# Mutating a minibinder against a Flavobacterium metalloprotease

The target is a matrixin family metalloprotease from Flavobacterium sp.

Target sequence: MINLQKKNIADSLDFILGLTSKDISVTKKDKWGKIKTPTYKYADWGIMGLAYCPGNSCIVSTFRIQHPSSKKHFTRFKKVAVHEFGHNLGLPHCPDKTCVMTDAVESVKTIDNAKLELCGKCKSQLD

Starting minibinder: DKSSSKKKKKAFIESFEKQAKEWYKKLGISDEEIKELEKKVKKEAKEVMKSDSSPRELRLALMALLLELIYDAIKKILSNFDFFIIYLKFPKLQ

A model of the two together, with the target as the first chain:
């Protein structure tokens, strides 16, 4: 498992997408900068993607989105990647659970339920 | 105004088409497959030119399209390598 500190994300090009088949994680911290408790859970909190918001770089892991169906695997991959590109463009997480920007990086079920499209509110933020 | 916005969209699409073709070649996609991918890109480009999509929406749509076009090559690469990097440069939005 590769733990991602934000300093490990490259931002030297206009837009870069890092792809890996290895699992990735972030350290979840409280408002005082300490690792959330229980520490074993939050020191290596598994994710499917990470991006600067706004920024020029992101990473997507296929580790947590694997599926025997190539179609389902590809659909999940596209949704995660488009989500991270949305963050690069400045979009925050969206409360609309059908929006591709919904907070779903921790669960494939949420990804499967979201559409591969922005809701109207997120589209207007890109104007 | 209208002519300026259309020029910016055209520049986006042309830059994308050039870079996508470079990626097809880097990824070892066959010449026959590249021809089909170029047809699909040209079809999508016509729709984008007709739409009222913003330049930022266009960027997002083009990134999604690139991933769709190269997905099988990406799968093969990741079965043999732990990490791979794709990059694009977009014309300035302004």
């Amino acid at each position: 498992m590769i733990n991602l500190q934000k300093k490990n994300i490259a931002d030297s090009l206009d837009f870069i997408l890092g792809l890996t088949s290895k699992d990735i994680s972030v350290t979840k911290k409280d408002k005082w900068g300490k690792i959330k408790t229980p520490t074993y859970k939050y020191a290596d909190w598994g994710i499917m993607g990470l991006a600067y918001c706004p920024g020029n770089s992101c990473i997507v892991s296929t580790f947590r989105i694997q599926h025997p169906s190539s179609k389902k695997h590809f659909t999940r991959f596209k949704k995660v990647a488009v989500h991270e590109f949305g963050h690069n463009l400045g979009l925050p997480h969206c409360p609309d659970k059908t929006c591709v920007m919904t907070d779903a990086v921790e669960s494939v079920k949420t990804i499967d339920n979201a559409k591969l499209e922005l809701c109207g509110k997120c589209k207007s933020q890109l104007d | 105004d209208k002519s300026s916005s259309k020029k910016k969209k055209k520049a986006f699409i042309e830059s994308f088409e050039k870079q996508a073709k470079e990626w097809y070649k880097k990824l070892g996609i066959s010449d026959e497959e590249i021809k089909e991918l170029e047809k699909k890109v040209k079809k999508e480009a016509k729709e984008v030119m007709k739409s009222d999509s913003s330049p930022r929406e266009l960027r997002l749509a083009l990134m999604a399209l690139l991933l769709e076009l190269i997905y099988d090559a990406i799968k093969k690469i990741l079965s043999n390598f732990d990490f791979f990097i794709i990059y694009l440069k977009f014309p300035k939005l302004q």

Every structure and binding outcome here is a prediction from a modeled interface, not a measurement.

Mutant 1. Y87→L changes a tyrosine on the binder's strand that lies against target L13 and I16. The mutant is predicted to bind more weakly than the start, which remains the working design. Leucine only grazes target D14, F15 and I16, suggesting that the broad ring covers this surface better.

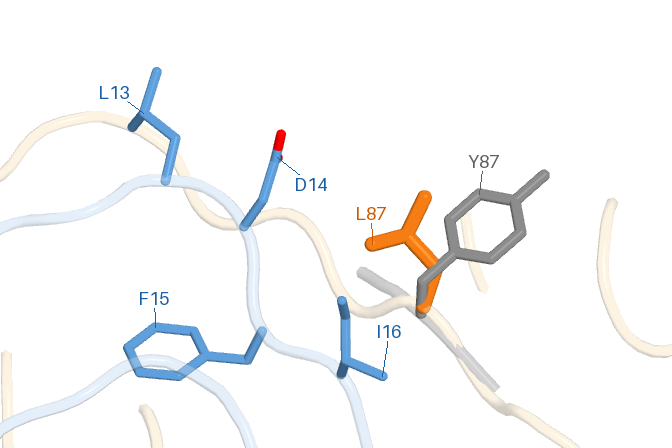
Y87→L beside target L13, D14, F15 and I16, with the old side chain in gray, the new one in orange and target residues in blue. The close-ups each come from a single predicted structure, whose polar contacts are dashed; only those that persist from model to model count as bonds in the text.

Mutant 2. M63→L alters a contact between the binder's third helix and target F85, while F84→Q changes a strand residue whose backbone hydrogen-bonds to target L19. The calculation disfavors the pair. L63 touches target F15 and F85, and Q84 keeps the backbone bond, but binder L67 loses target F85. Either mutation could be responsible.

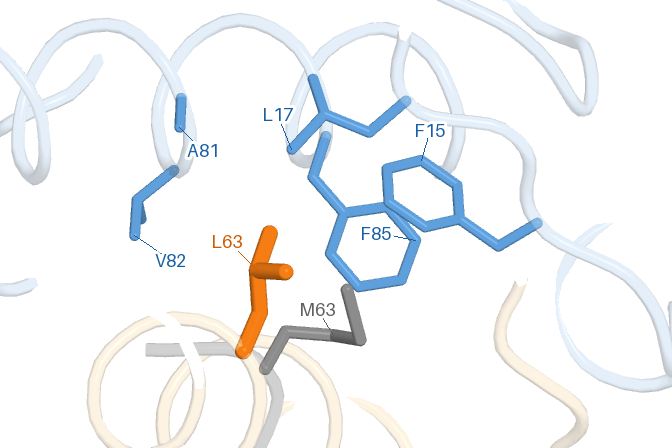
M63→L with target F15, L17, A81, V82 and F85.

Mutant 3. L67→F enlarges a third-helix residue that rests on target F77 and F85. Predicted binding is weaker. The ring meets target L17, F77 and A81 but leaves F85, so the extra bulk may fit less comfortably between the target's aromatic side chains.

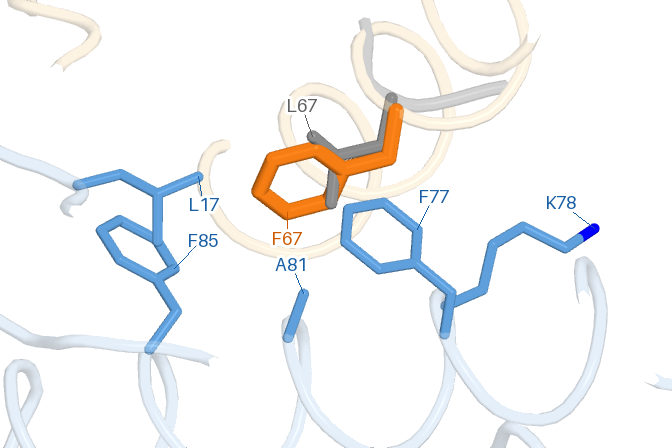
L67→F with target L17, F77, K78, A81 and F85.

Mutant 4. I74→G removes a third-helix side chain that contacts target L19 and F77. This mutant underperforms in silico. Glycine makes no lasting contact, and binder K75 loses its hydrogen bond to target S70. Lost hydrophobic packing is the likely cost, perhaps along with glycine's tendency to loosen helices.

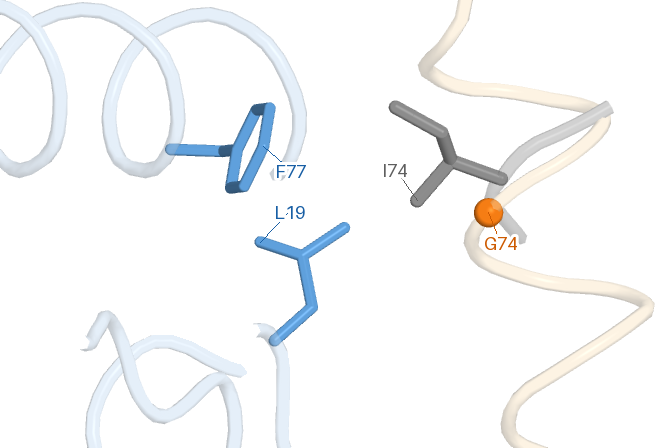
I74→G with target L19 and F77.

Mutant 5. L67→V shortens the side chain against target F77 and F85, and F84→E puts an acid where the binder's backbone pairs with target L19. Together they are disfavored by the calculation. Valine keeps both neighbors and adds target K78 and A81. E84 trades the L19 pairing for a backbone hydrogen bond to target T20 and contact with K22. Disturbed strand pairing is a plausible cause, though the two effects cannot be separated.

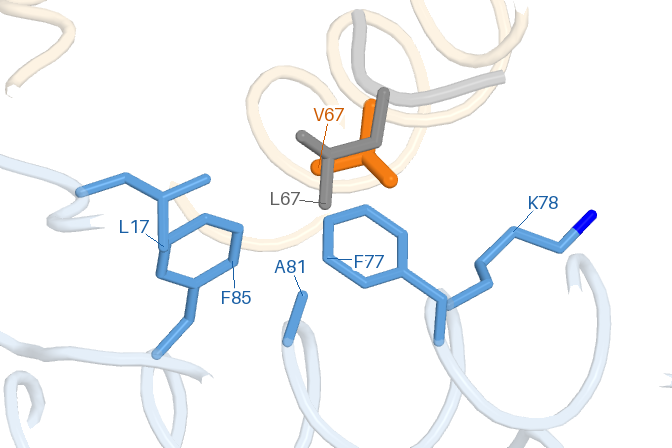
L67→V with target L17, F77, K78, A81 and F85.

Mutant 6. L67→T places a small polar residue against target F77 and F85, while K89→R changes a strand lysine touching target D14. Predicted binding is about the same, and the start stays the working design. Threonine retains both aromatic contacts, while target D14 gains a salt bridge from R89 and a hydrogen bond from binder Y87. Both mutations may be neutral, or one may offset the other.

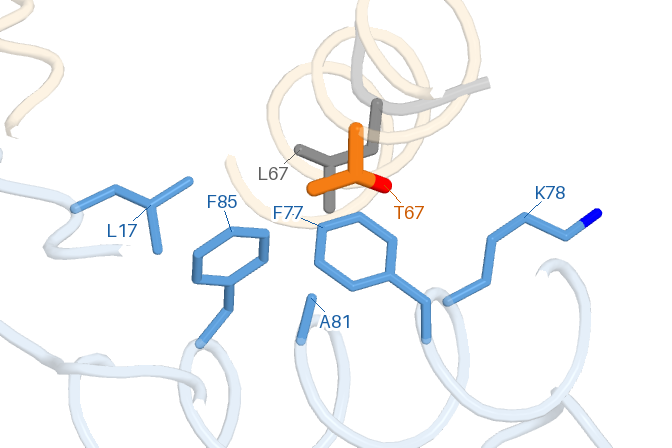
L67→T with target L17, F77, K78, A81 and F85.

Mutant 7. L60→F enlarges a third-helix residue nestled among target V82, F85, L89 and L118, and E68→V removes a charge beside target F74. The combination is predicted to bind more weakly. F60 adds target G86 and V68 adds target K78, but binder E57 loses contact with target K123. Crowding at 60 or the missing acid at 68 could explain it.

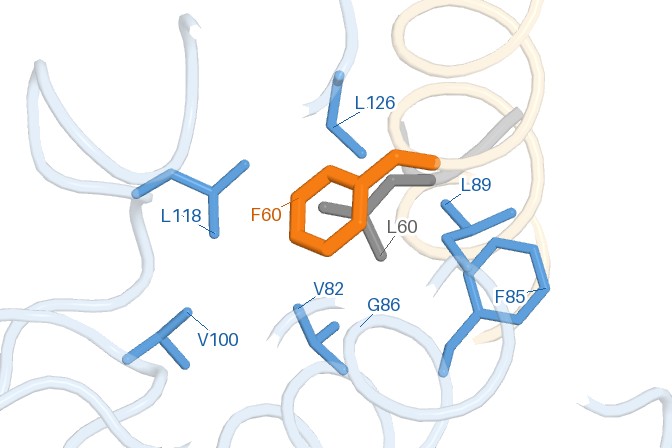
L60→F with target V82, F85, G86, L89, V100, L118 and L126.

Mutant 8. F81→M changes a binder loop residue that only brushes target S21. The mutant is predicted to bind more tightly and becomes the working design. Methionine is just as peripheral, although distant binder R56 gains hydrogen bonds to the backbone of target L126 and D127. The local contacts do not explain the gain.

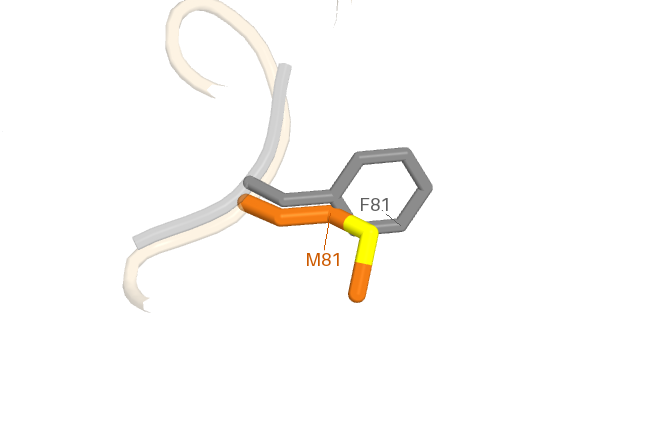
F81→M, with no target residue close enough to draw.

Mutant 9. M63→L, this time alone, replaces a methionine that touches target F15 and F85 in the working design. Predicted binding is far weaker. Leucine keeps both partners, but binder R59 shifts from target F15 to F85, and binder L67 loses target L17 and F85. The branched side chain seems to unsettle the packing around it.

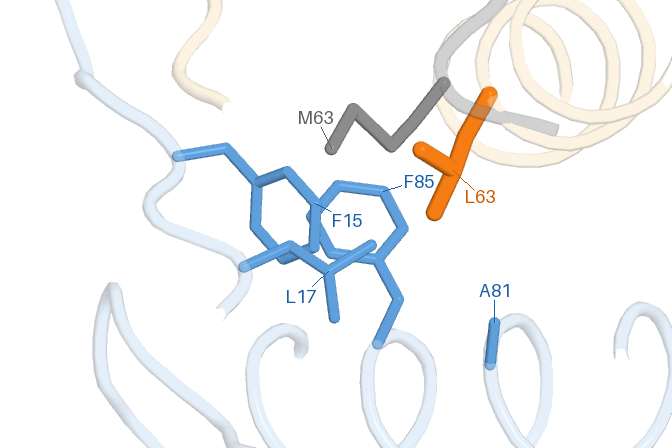
M63→L with target F15, L17, A81 and F85.

Mutant 10. E68→D shortens the third-helix acid lying against target F74. It underperforms the working design in silico. Aspartate keeps that contact and even forms a salt bridge with target K78, while binder L67 loses target L17. The new charge pair may not repay the lost packing.

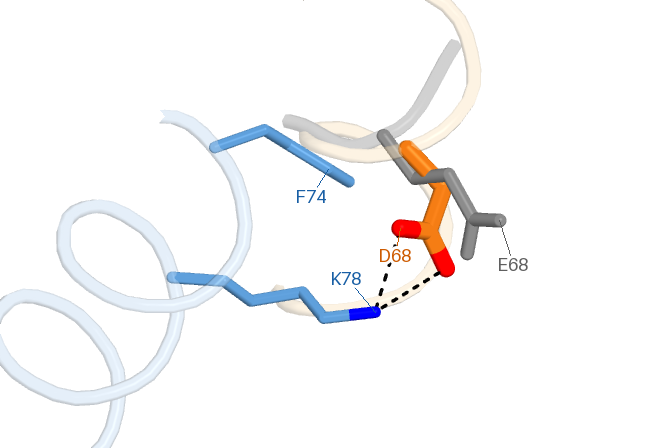
E68→D with target F74 and K78.

Mutant 11. L78→H replaces a leucine late in the third helix that leans on target L19. The calculation strongly disfavors it. Histidine finds no stable partner, and although salt bridges appear elsewhere, binder R56 and E57 give up some contacts. The leucine probably acts as a hydrophobic anchor that a polar ring cannot replace.

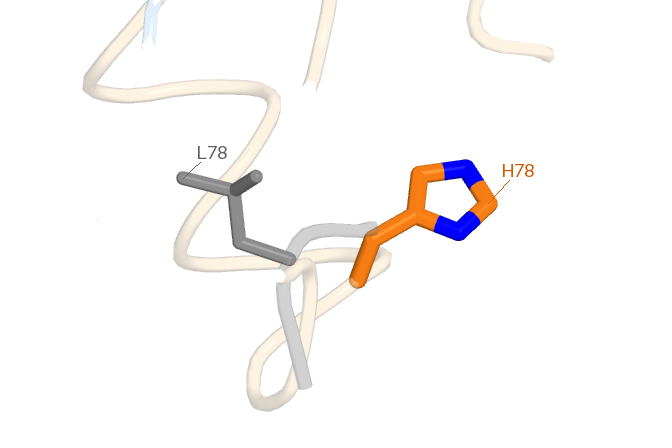
L78→H, with the old binder overlaid on the new pose and no target residue close enough to draw.

Mutant 12. L60→H swaps the leucine contacting target V82, F85 and L89 for a polar ring. The result is predicted to bind far more weakly. Histidine keeps those neighbors, reaches target L118 and hydrogen-bonds to the backbone of V82. Burying polar atoms in this oily pocket likely costs more than the bond returns.

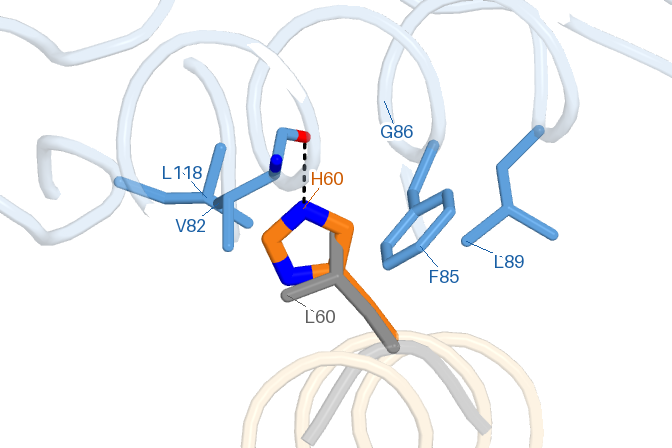
L60→H with target V82, F85, G86, L89 and L118.

Mutant 13. S54→M lengthens a residue in the loop before the third helix, in faint contact with target L126 and D127. Predicted binding weakens. Methionine settles against D127, but binder R56 loses target L89 and binder R59 loses target F15. A longer side chain here may nudge the start of the helix.

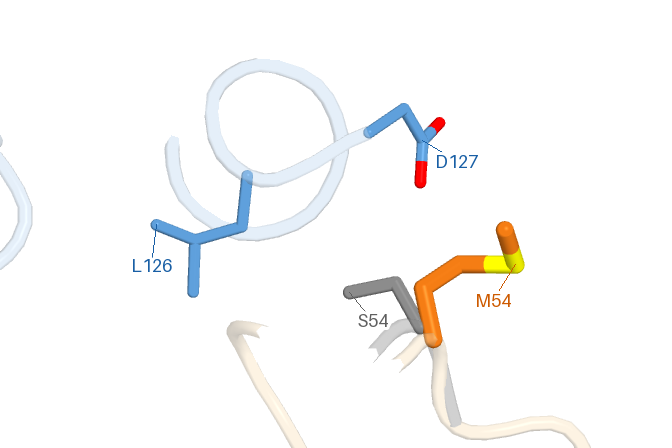
S54→M with target L126 and D127.

Mutant 14. M63→H puts a ring in place of the methionine against target F15 and F85. This one is disfavored by the calculation. Histidine holds both contacts, while binder F90 loses target F15. Taken with the leucine result, this suggests that the site suits methionine's slim, flexible chain.

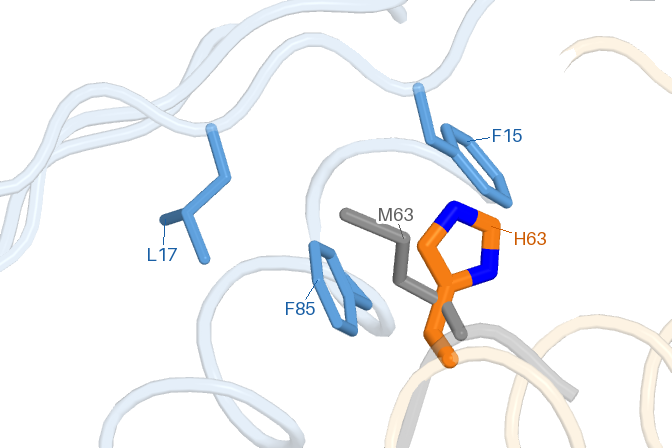
M63→H with target F15, L17 and F85.

Mutant 15. S54→W brings the largest side chain to the loop position skirting target L126 and D127. It underperforms in silico by a wide margin. Tryptophan hardly reaches D127, binder R56 loses its hydrogen bond to that residue, and binder E57 loses target L126. The bulk apparently disturbs its neighbors and contributes little itself.

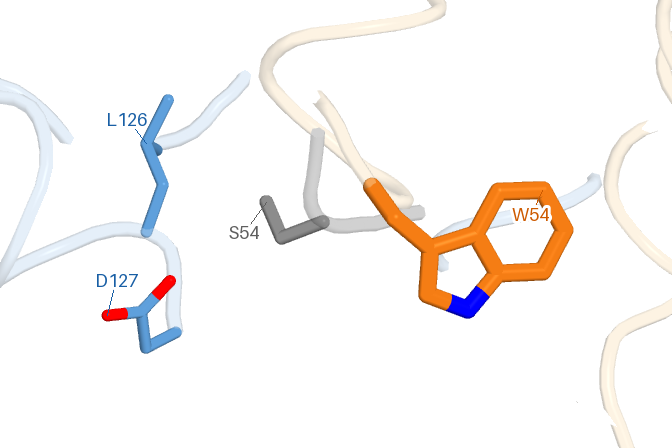
S54→W with target L126 and D127.

Mutant 16. S54→K sets a positive charge at the same spot, near target L126 and D127. The mutant is predicted to bind more weakly. Lysine touches D127 without forming a salt bridge, and binder Y71 loses its packing against target H73. As with methionine and tryptophan, size may be the problem.

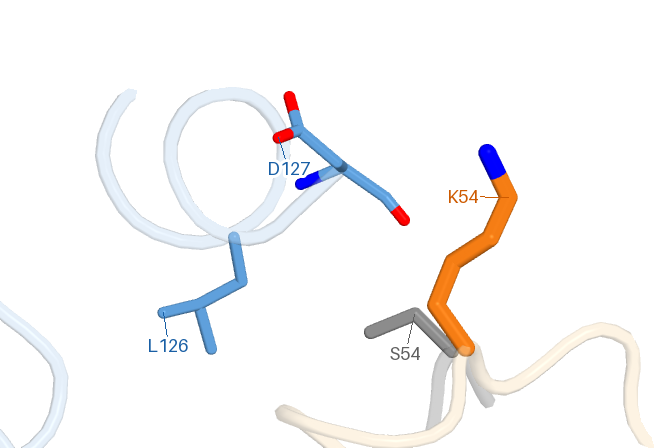
S54→K with target L126 and D127.

Mutant 17. R59→L replaces a third-helix arginine resting on target F15, and Y71→K replaces a tyrosine that hydrogen-bonds to target H73 and contacts H73, F74 and F77. The pair outperforms the working design in silico and is kept. L59 lightly brushes target L13, F15 and L89, and K71 retains only target F74. Elsewhere, binder E57 and E68 gain salt bridges to target K123 and K78, and binder D82 pairs its backbone with target S21, while binder R56 and E57 shed some contacts. The helix may settle into a better position, but neither mutation can be credited alone.

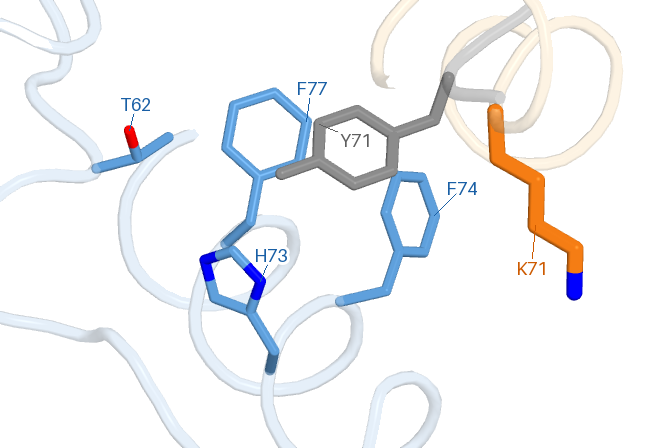
Y71→K with target T62, H73, F74 and F77.

The best design carries R59→L, Y71→K and F81→M. It is predicted to bind far more tightly than the start, with a confidently modeled interface.

Final sequence: DKSSSKKKKKAFIESFEKQAKEWYKKLGISDEEIKELEKKVKKEAKEVMKSDSSPRELLLALMALLLELIKDAIKKILSNMDFFIIYLKFPKLQ

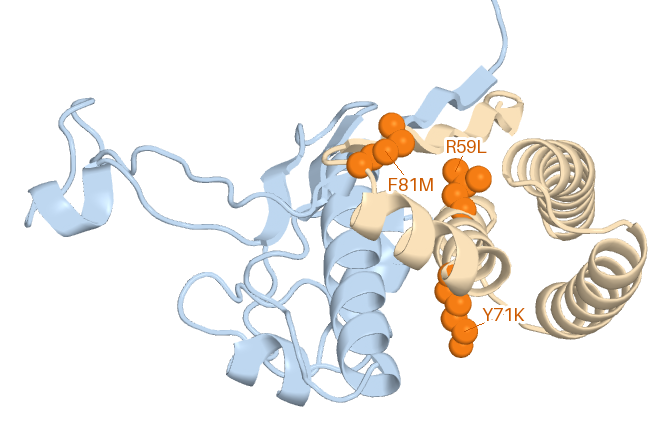
The final complex, with the target in pale blue, the binder in pale orange and the side chains changed by R59→L, Y71→K and F81→M as orange spheres.

For this target, the predictions favor a binder that combines a paired strand with a hydrophobic helix face. The backbones of binder F84, I86, L88 and F90 pair with target L19, L17, F15 and L13, and tyrosine is preferred to leucine at binder position 87. On the helix, the favored residues are L60 in the pocket of target V82, F85, L89 and L118, a flexible M63 against target F85, a modestly sized residue at 67 against target F77, and nonpolar I74 and L78 over target L19.

Around that core, the calculation favors a small serine at binder position 54, methionine at 81, and L59 together with K71, in a design where glutamates 57 and 68 reach target K123 and K78. It argues against histidine at binder positions 60, 63 or 78, leucine at 63, phenylalanine at 67, aspartate at 68, glycine at 74 and bulk at 54. An added hydrogen bond or salt bridge does not guarantee stronger predicted binding, so preserving the hydrophobic fit appears to come first.